# Reading an antibody interface on an Agrobacterium DUF551 protein

The starting antibody Fv covered mainly the C-terminal stretch of its target, a DUF551 domain-containing protein from the Rhizobium/Agrobacterium group. This surface offered hydrophobic side chains, accessible backbone, and a positively charged arginine and lysine. All structures and binding outcomes here were computed, not measured.

Target sequence: MKWNSASNLPAERLVFLMFDHLASAQWVGYVNRDGICEWPEQVRGYRPTAWQEVIVDLTRIKAVGG

Starting design: VH: QVQLVQSGAEVKKPGASVKLSCKASGFTFTDSFISWVRQAPGQGLEWMGEIDTEDGETNYAQKFQGRVTITADTSTSTAYMELSSLRSEDTAVYYCARLYPYIDLRKPQPSFHSEFSWGQGTLVTVSS VL: DIQMTQSPSSLSASVGDKVTITCHASQGGILLVAWYQQKPGKAPKPLIYAMDNLYSGVPSRFSGGGSGADYTLTISSLQPEDFATYYCQQYSLTPYTFGQGTKVEIK

Predicted complex (target, then binder):
Amino acid sequence: MKWNSASNLPAERLVFLMFDHLASAQWVGYVNRDGICEWPEQVRGYRPTAWQEVIVDLTRIKAVGG
Amino acid sequence: QVQLVQSGAEVKKPGASVKLSCKASGFTFTDSFISWVRQAPGQGLEWMGEIDTEDGETNYAQKFQGRVTITADTSTSTAYMELSSLRSEDTAVYYCARLYPYIDLRKPQPSFHSEFSWGQGTLVTVSS
Amino acid sequence: DIQMTQSPSSLSASVGDKVTITCHASQGGILLVAWYQQKPGKAPKPLIYAMDNLYSGVPSRFSGGGSGADYTLTISSLQPEDFATYYCQQYSLTPYTFGQGTKVEIK
Repeated sequence: MKWNSASNLPAERLVFLMFDHLASAQWVGYVNRDGICEWPEQVRGYRPTAWQEVIVDLTRIKAVGG
Repeated sequence: QVQLVQSGAEVKKPGASVKLSCKASGFTFTDSFISWVRQAPGQGLEWMGEIDTEDGETNYAQKFQGRVTITADTSTSTAYMELSSLRSEDTAVYYCARLYPYIDLRKPQPSFHSEFSWGQGTLVTVSS
Repeated sequence: DIQMTQSPSSLSASVGDKVTITCHASQGGILLVAWYQQKPGKAPKPLIYAMDNLYSGVPSRFSGGGSGADYTLTISSLQPEDFATYYCQQYSLTPYTFGQGTKVEIK
């Protein structure tokens, strides 16, 4: 999976986020306009180090642990 | 251990209906999707539709819209698929399966997981 | 709807050969793609999920990958038990769709 630089990180929409300074490094989430993660709560306030597009219907995903 | 156990083979005449069952175990049935996929002899796999077992909402492939009905009984952890107005080209093995994307946030690197599991298949033969 | 166009439709190979099967998606972006092995009379057996993740118990000679709208399954050294039909499937958006299959036969 190819990761995009955090320098062009999209705001206010869901993407794959990488936090390579955290033990749980990969998350589906979104950031604000300053590049700070706002969701999910587990990584809120951290800055992603990379990102990737995901094509998925978010209304039909099941999640465990959230 | 996840298991999907399907009802037995059926022989039908054109114009009839068939209703197949798929009994689930080893996972939380009410927090899942159950899909139905068919395979005609010597042919590939074809997704027919799914049911969200949490709220009963269904989604059908356009080809089957109007002929397929997928239901679930949460008290027995069983999904059903009914196909009406059967034709000879509906002769196929019908599978129930878990095919949906699944996120496990407990993992150190959460990603789109799937514990894909398939029933054993049910042969439906439609002949005059 | 997202169409998955699988190639080749069949191939013959010798034990020990490297085999590559490709699926082309009709939509760009990264899809959630799975690969299955199916033997006659059996349900499909999952091999790969999310493009490049092996299911538990799947031999390491199987690998998945992709670039752009193309997704690949590779068998690095074909074994006698690998004769089967292989399918790709996208599970990003409903309707979920399968490639038409690749039959792998021993030469």

H: and L: mark the antibody's heavy and light chains, each numbered sequentially; unprefixed residues belong to the target. Each candidate was built on the baseline, the best design up to that point.

## Candidate 1

With H:Y100W and L:L93E, the variant was predicted to bind more weakly than the starting design. H:Y100 had rested against K62, and L:L93 against I55, V56 and D57. No reliable pose emerged, so the new contacts were unknown, though glutamate may have suited these hydrophobic and acidic neighbors poorly.

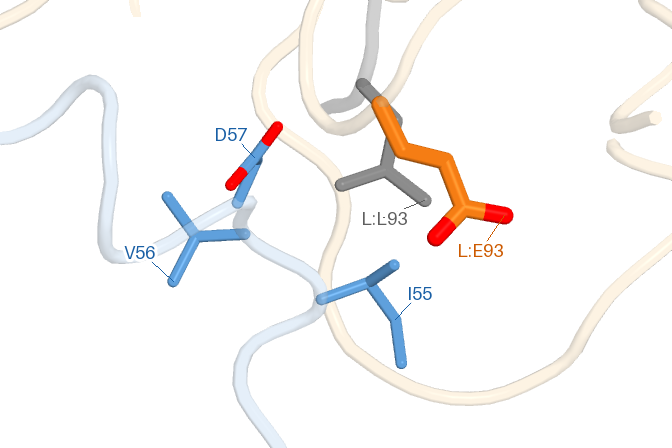
L:L93E beside I55, V56 and D57, with the old side chain gray, the new one orange and target residues blue. Dashes in these pictures mark polar contacts in a single prediction; the text follows the consensus of the predictions, so the two can differ.

## Candidate 2

Under L:L32F and L:L93R, predicted affinity went down. Both leucines had touched V56, and L:L93 also met I55 and D57. Arginine might have paired with D57, but the model found no dependable arrangement, leaving the cause unresolved.

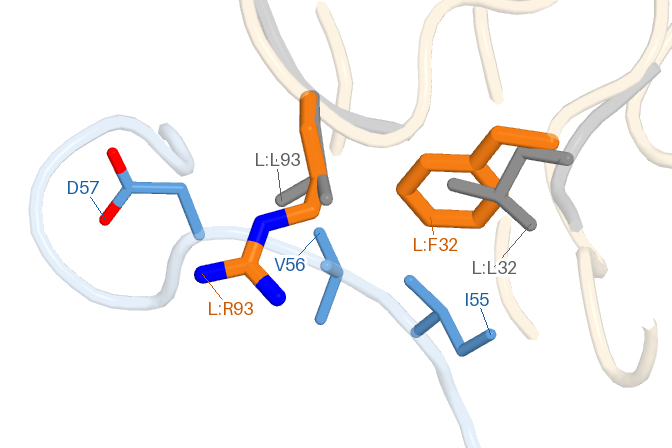
L:L32F and L:L93R near I55, V56 and D57, with the variant laid onto the earlier pose.

## Candidate 3

When L:I30M and L:S92W were modeled, the complex was destabilized. L:I30 had hydrogen-bonded to the I55 backbone, and L:S92 to the backbones of I55 and D57. The pose was again uncertain, but tryptophan lacks serine's hydroxyl and may have crowded this close approach. The starting design remained the baseline.

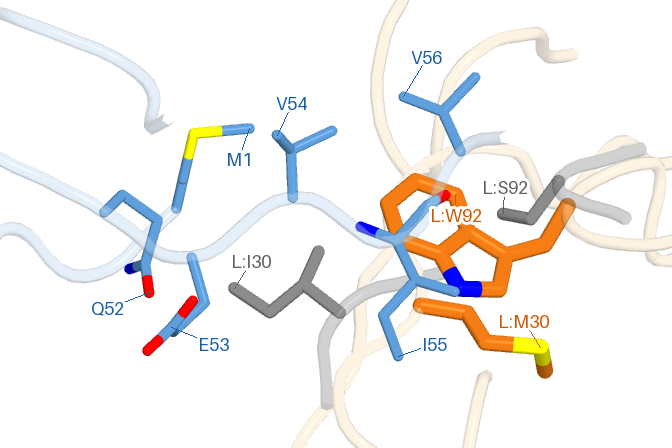
L:S92W and L:I30M near M1 and Q52 through V56, with the variant laid onto the earlier pose.

## Candidate 4

The H:S32D and L:D52N variant was predicted to bind far more tightly. H:32 only grazed K62 before and after. L:D52 had lacked a steady partner, whereas L:N52 hydrogen-bonded to the Q26 backbone and lay against W27. An amide can donate a hydrogen bond where a carboxylate cannot, a plausible but unisolated explanation. Contacts with Y30 and W39 also appeared elsewhere, while H:L105 lost its V64 backbone bond. Both mutations entered the baseline.

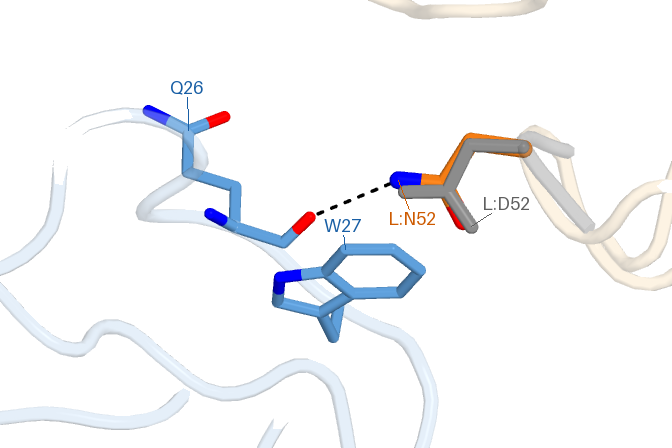
L:D52N beside Q26 and W27, with the old binder laid onto the new pose.

## Candidate 5

Under L:L93P and L:Y96G, predicted affinity fell sharply. L:L93 had touched I55, and L:Y96 had hydrogen-bonded to R60. No trustworthy pose remained. Proline restricts a backbone and glycine loosens it, so the pair may have distorted CDR-L3.

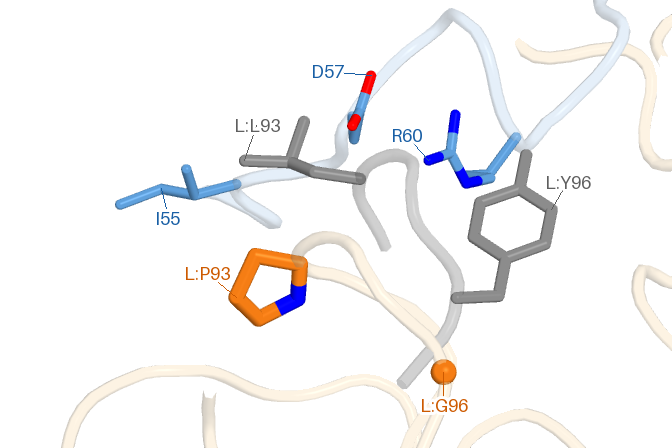
L:L93P and L:Y96G near I55, D57 and R60.

## Candidate 6

When H:Y100F and H:P101L were modeled, the complex was stabilized. H:Y100 had only brushed R60, whereas H:F100 settled against K62. H:P101 had no steady contact, but H:L101 met I61 and formed a backbone hydrogen bond with K62, perhaps because leucine supplies the backbone NH that proline lacks. H:D31 also gained a K62 salt bridge, and H:L105 recovered its V64 bond. Both mutations were carried forward.

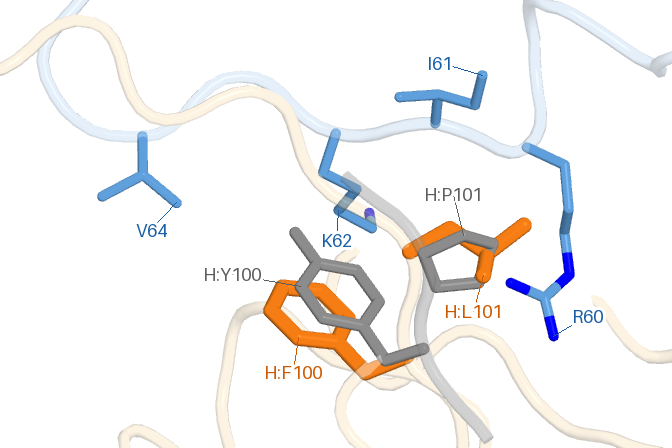
H:Y100F and H:P101L alongside R60, I61, K62 and V64.

## Candidate 7

The H:F100G and H:I103L variant was predicted to bind about as well as the baseline. Glycine gave up the K62 contact, and H:L103 lost I61 but kept the backbone bonds to K62 and V64. Backbone pairing may have mattered more than these side chains, although new hydrogen bonds to E38 and Y30 could have compensated. Neither mutation was kept.

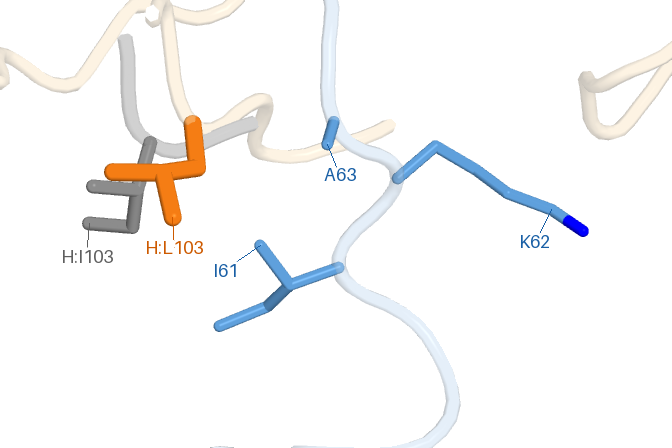
H:I103L beside I61, K62 and A63.

## Candidate 8

Under H:D31N and L:L32Y, predicted affinity dropped steeply. Neutral H:N31 lost the K62 salt bridge. L:L32 had touched V54 and V56, but tyrosine retained only V56, and L:I30 also lost V54. Reduced charge pairing, a poor fit for the larger ring, or both could have been responsible.

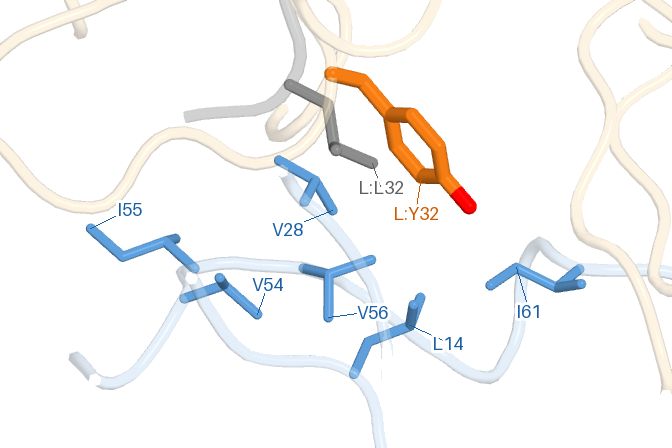
L:L32Y among L14, V28, V54, I55, V56 and I61.

## Candidate 9

When H:F100W and H:R106N were modeled, the complex was strongly destabilized. Tryptophan kept K62 and added V64, while H:N106 merely skimmed V64, G65 and G66, where arginine had lain against V64. The shorter side chain or the bulkier ring may have been costly, but the contacts did not explain so large a decline.

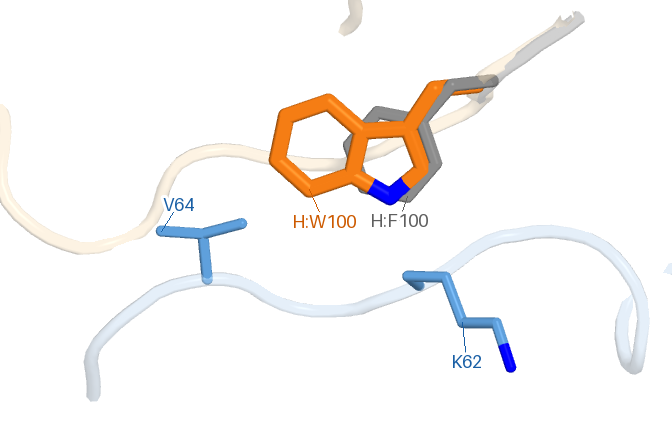
H:F100W beside K62 and V64.

## Candidate 10

The H:S111N and H:F112Y variant was predicted to bind much like the baseline. H:N111 sat more closely against W39 than serine had. H:Y112 kept phenylalanine's contacts with L14, W39 and I61 and added Y30, suggesting room for a hydroxyl. The H:D31 salt bridge disappeared, so it was apparently not indispensable. The baseline stood.

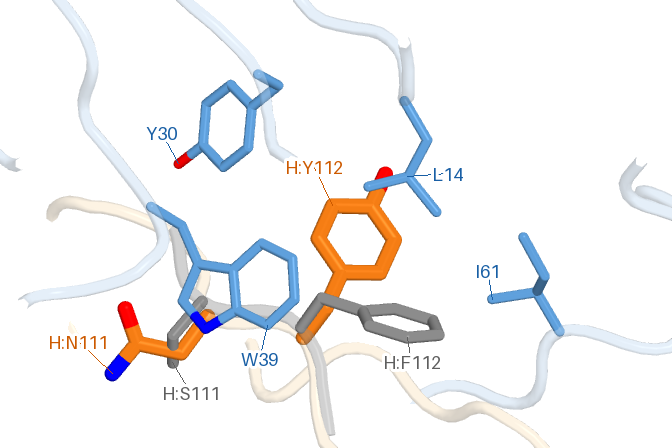
H:F112Y and H:S111N among L14, Y30, W39 and I61.

## Candidate 11

Under H:F33M and H:L99P, predicted affinity decreased. H:F33 had lain against R60 and K62, which methionine scarcely reached, and H:P99 lost leucine's backbone hydrogen bond to R60. The H:D31 salt bridge and the H:L101 contact with I61 also vanished. Losing a flat ring or constraining CDR-H3 may have loosened this area.

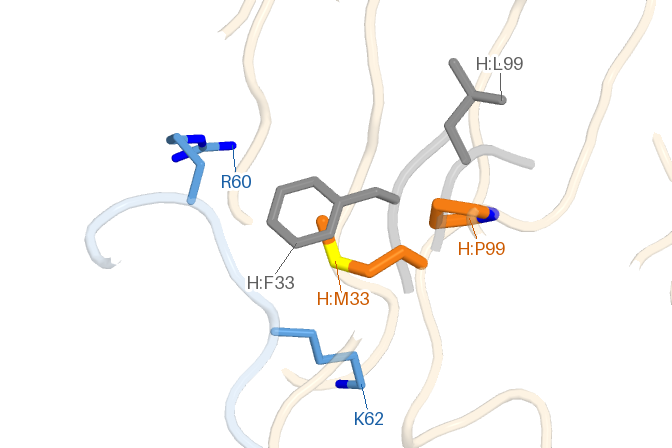
H:F33M and H:L99P near R60 and K62.

## Candidate 12

When H:F33Y and L:Y96L were modeled, the complex was essentially unaffected. H:Y33 preserved the ring's contacts with R60 and K62 and hydrogen-bonded to the T59 backbone. L:L96 still touched R60 but lost tyrosine's hydrogen bond, while L:Y91 gained one to R60 through its backbone. Gains and losses may have balanced, and neither mutation was retained.

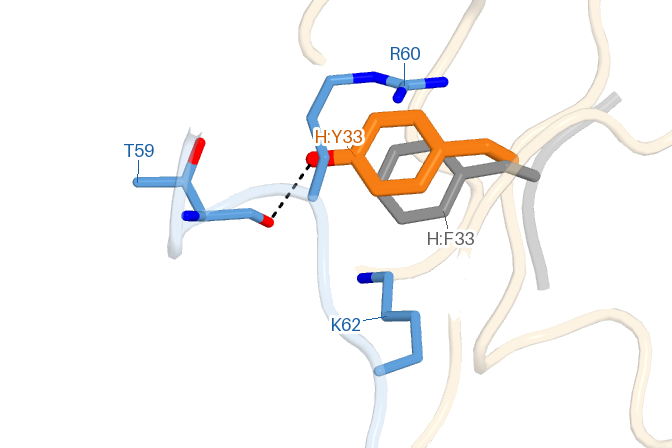
H:F33Y beside T59, R60 and K62.

## Candidate 13

The H:L105Y and L:N53I variant was predicted to bind more tightly. H:Y105 kept the V64 backbone bond and G66 contact, exchanging G65 for A63. L:N53 had only skirted W27, W39 and P40, whereas isoleucine nestled against all three, a plausible hydrophobic match. H:P110 and H:S111 also gained backbone hydrogen bonds to Y30. Neither mutation was tested alone, and both joined the baseline.

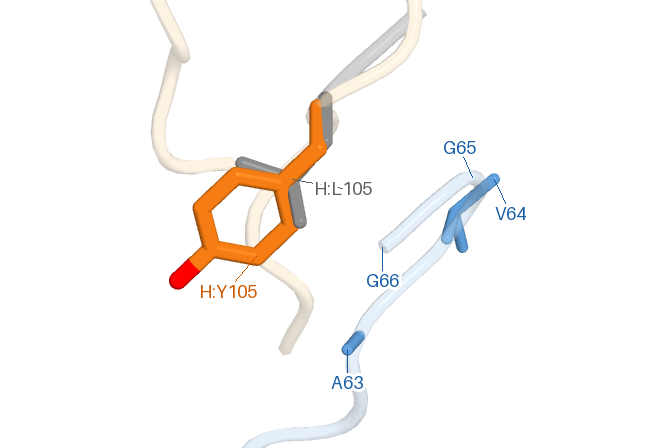
H:L105Y alongside A63, V64, G65 and G66.

## Candidate 14

Under H:F112L and L:Y96E, predicted affinity declined. H:L112 kept L14 and W39 but lost I61, and its neighbors lost some contact with Y30. L:E96 replaced tyrosine's hydrogen bond to R60 with a salt bridge. Leucine may have underfilled its site, or glutamate may have added little where H:E50 already paired with R60.

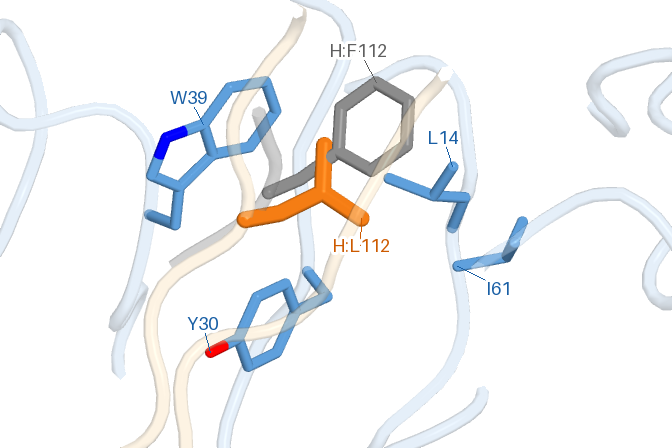
H:F112L among L14, Y30, W39 and I61.

## Candidate 15

When H:F100W and L:S92H were modeled, the complex was greatly destabilized. H:W100 traded K62 for V64. L:H92 kept its hydrogen bond to I55 and reached F16, but lost the D57 backbone bond. H:L99 also lost its bond to R60. The larger side chains may have displaced both loops.

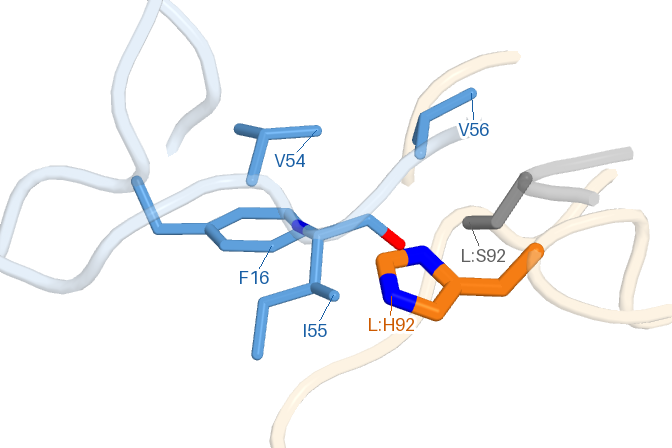
L:S92H near F16, V54, I55 and V56.

## What this target wants

The best design was candidate 13, predicted to bind far more tightly than the start. It carried H:S32D, H:Y100F, H:P101L, H:L105Y, L:D52N and L:N53I.

Final design: VH: QVQLVQSGAEVKKPGASVKLSCKASGFTFTDDFISWVRQAPGQGLEWMGEIDTEDGETNYAQKFQGRVTITADTSTSTAYMELSSLRSEDTAVYYCARLFLYIDYRKPQPSFHSEFSWGQGTLVTVSS VL: DIQMTQSPSSLSASVGDKVTITCHASQGGILLVAWYQQKPGKAPKPLIYAMNILYSGVPSRFSGGGSGADYTLTISSLQPEDFATYYCQQYSLTPYTFGQGTKVEIK

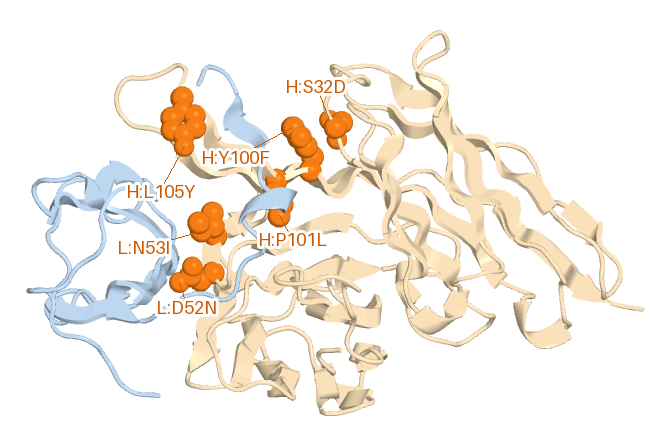
The whole final complex, with the target pale blue, the binder pale orange and side chains that differ from the start as orange spheres.

The predictions favored CDR-H3 backbone pairing with K62 and V64 through H:L101, H:I103 and H:Y105. Around the target's positive charges, they favored acids (H:E50 for R60; H:D31, H:D52 and H:E54 for K62) and an aromatic ring at H:33.

On the hydrophobic surface, they favored an aromatic at H:112 against L14, W39 and I61, and aliphatic residues at L:30, L:32 and L:93 along V54 to V56. Small L:S92 suited the backbone of I55 and D57. The best design also placed a hydrogen-bond donor at L:52 beside Q26 and a hydrophobe at L:53 against W27, W39 and P40.

The predictions disfavored designs with tryptophan at H:100, rings at L:32 or L:92, charge at L:93, or proline at H:99 or L:93. Because every mutation came with a partner, these position-by-position preferences remained inferences.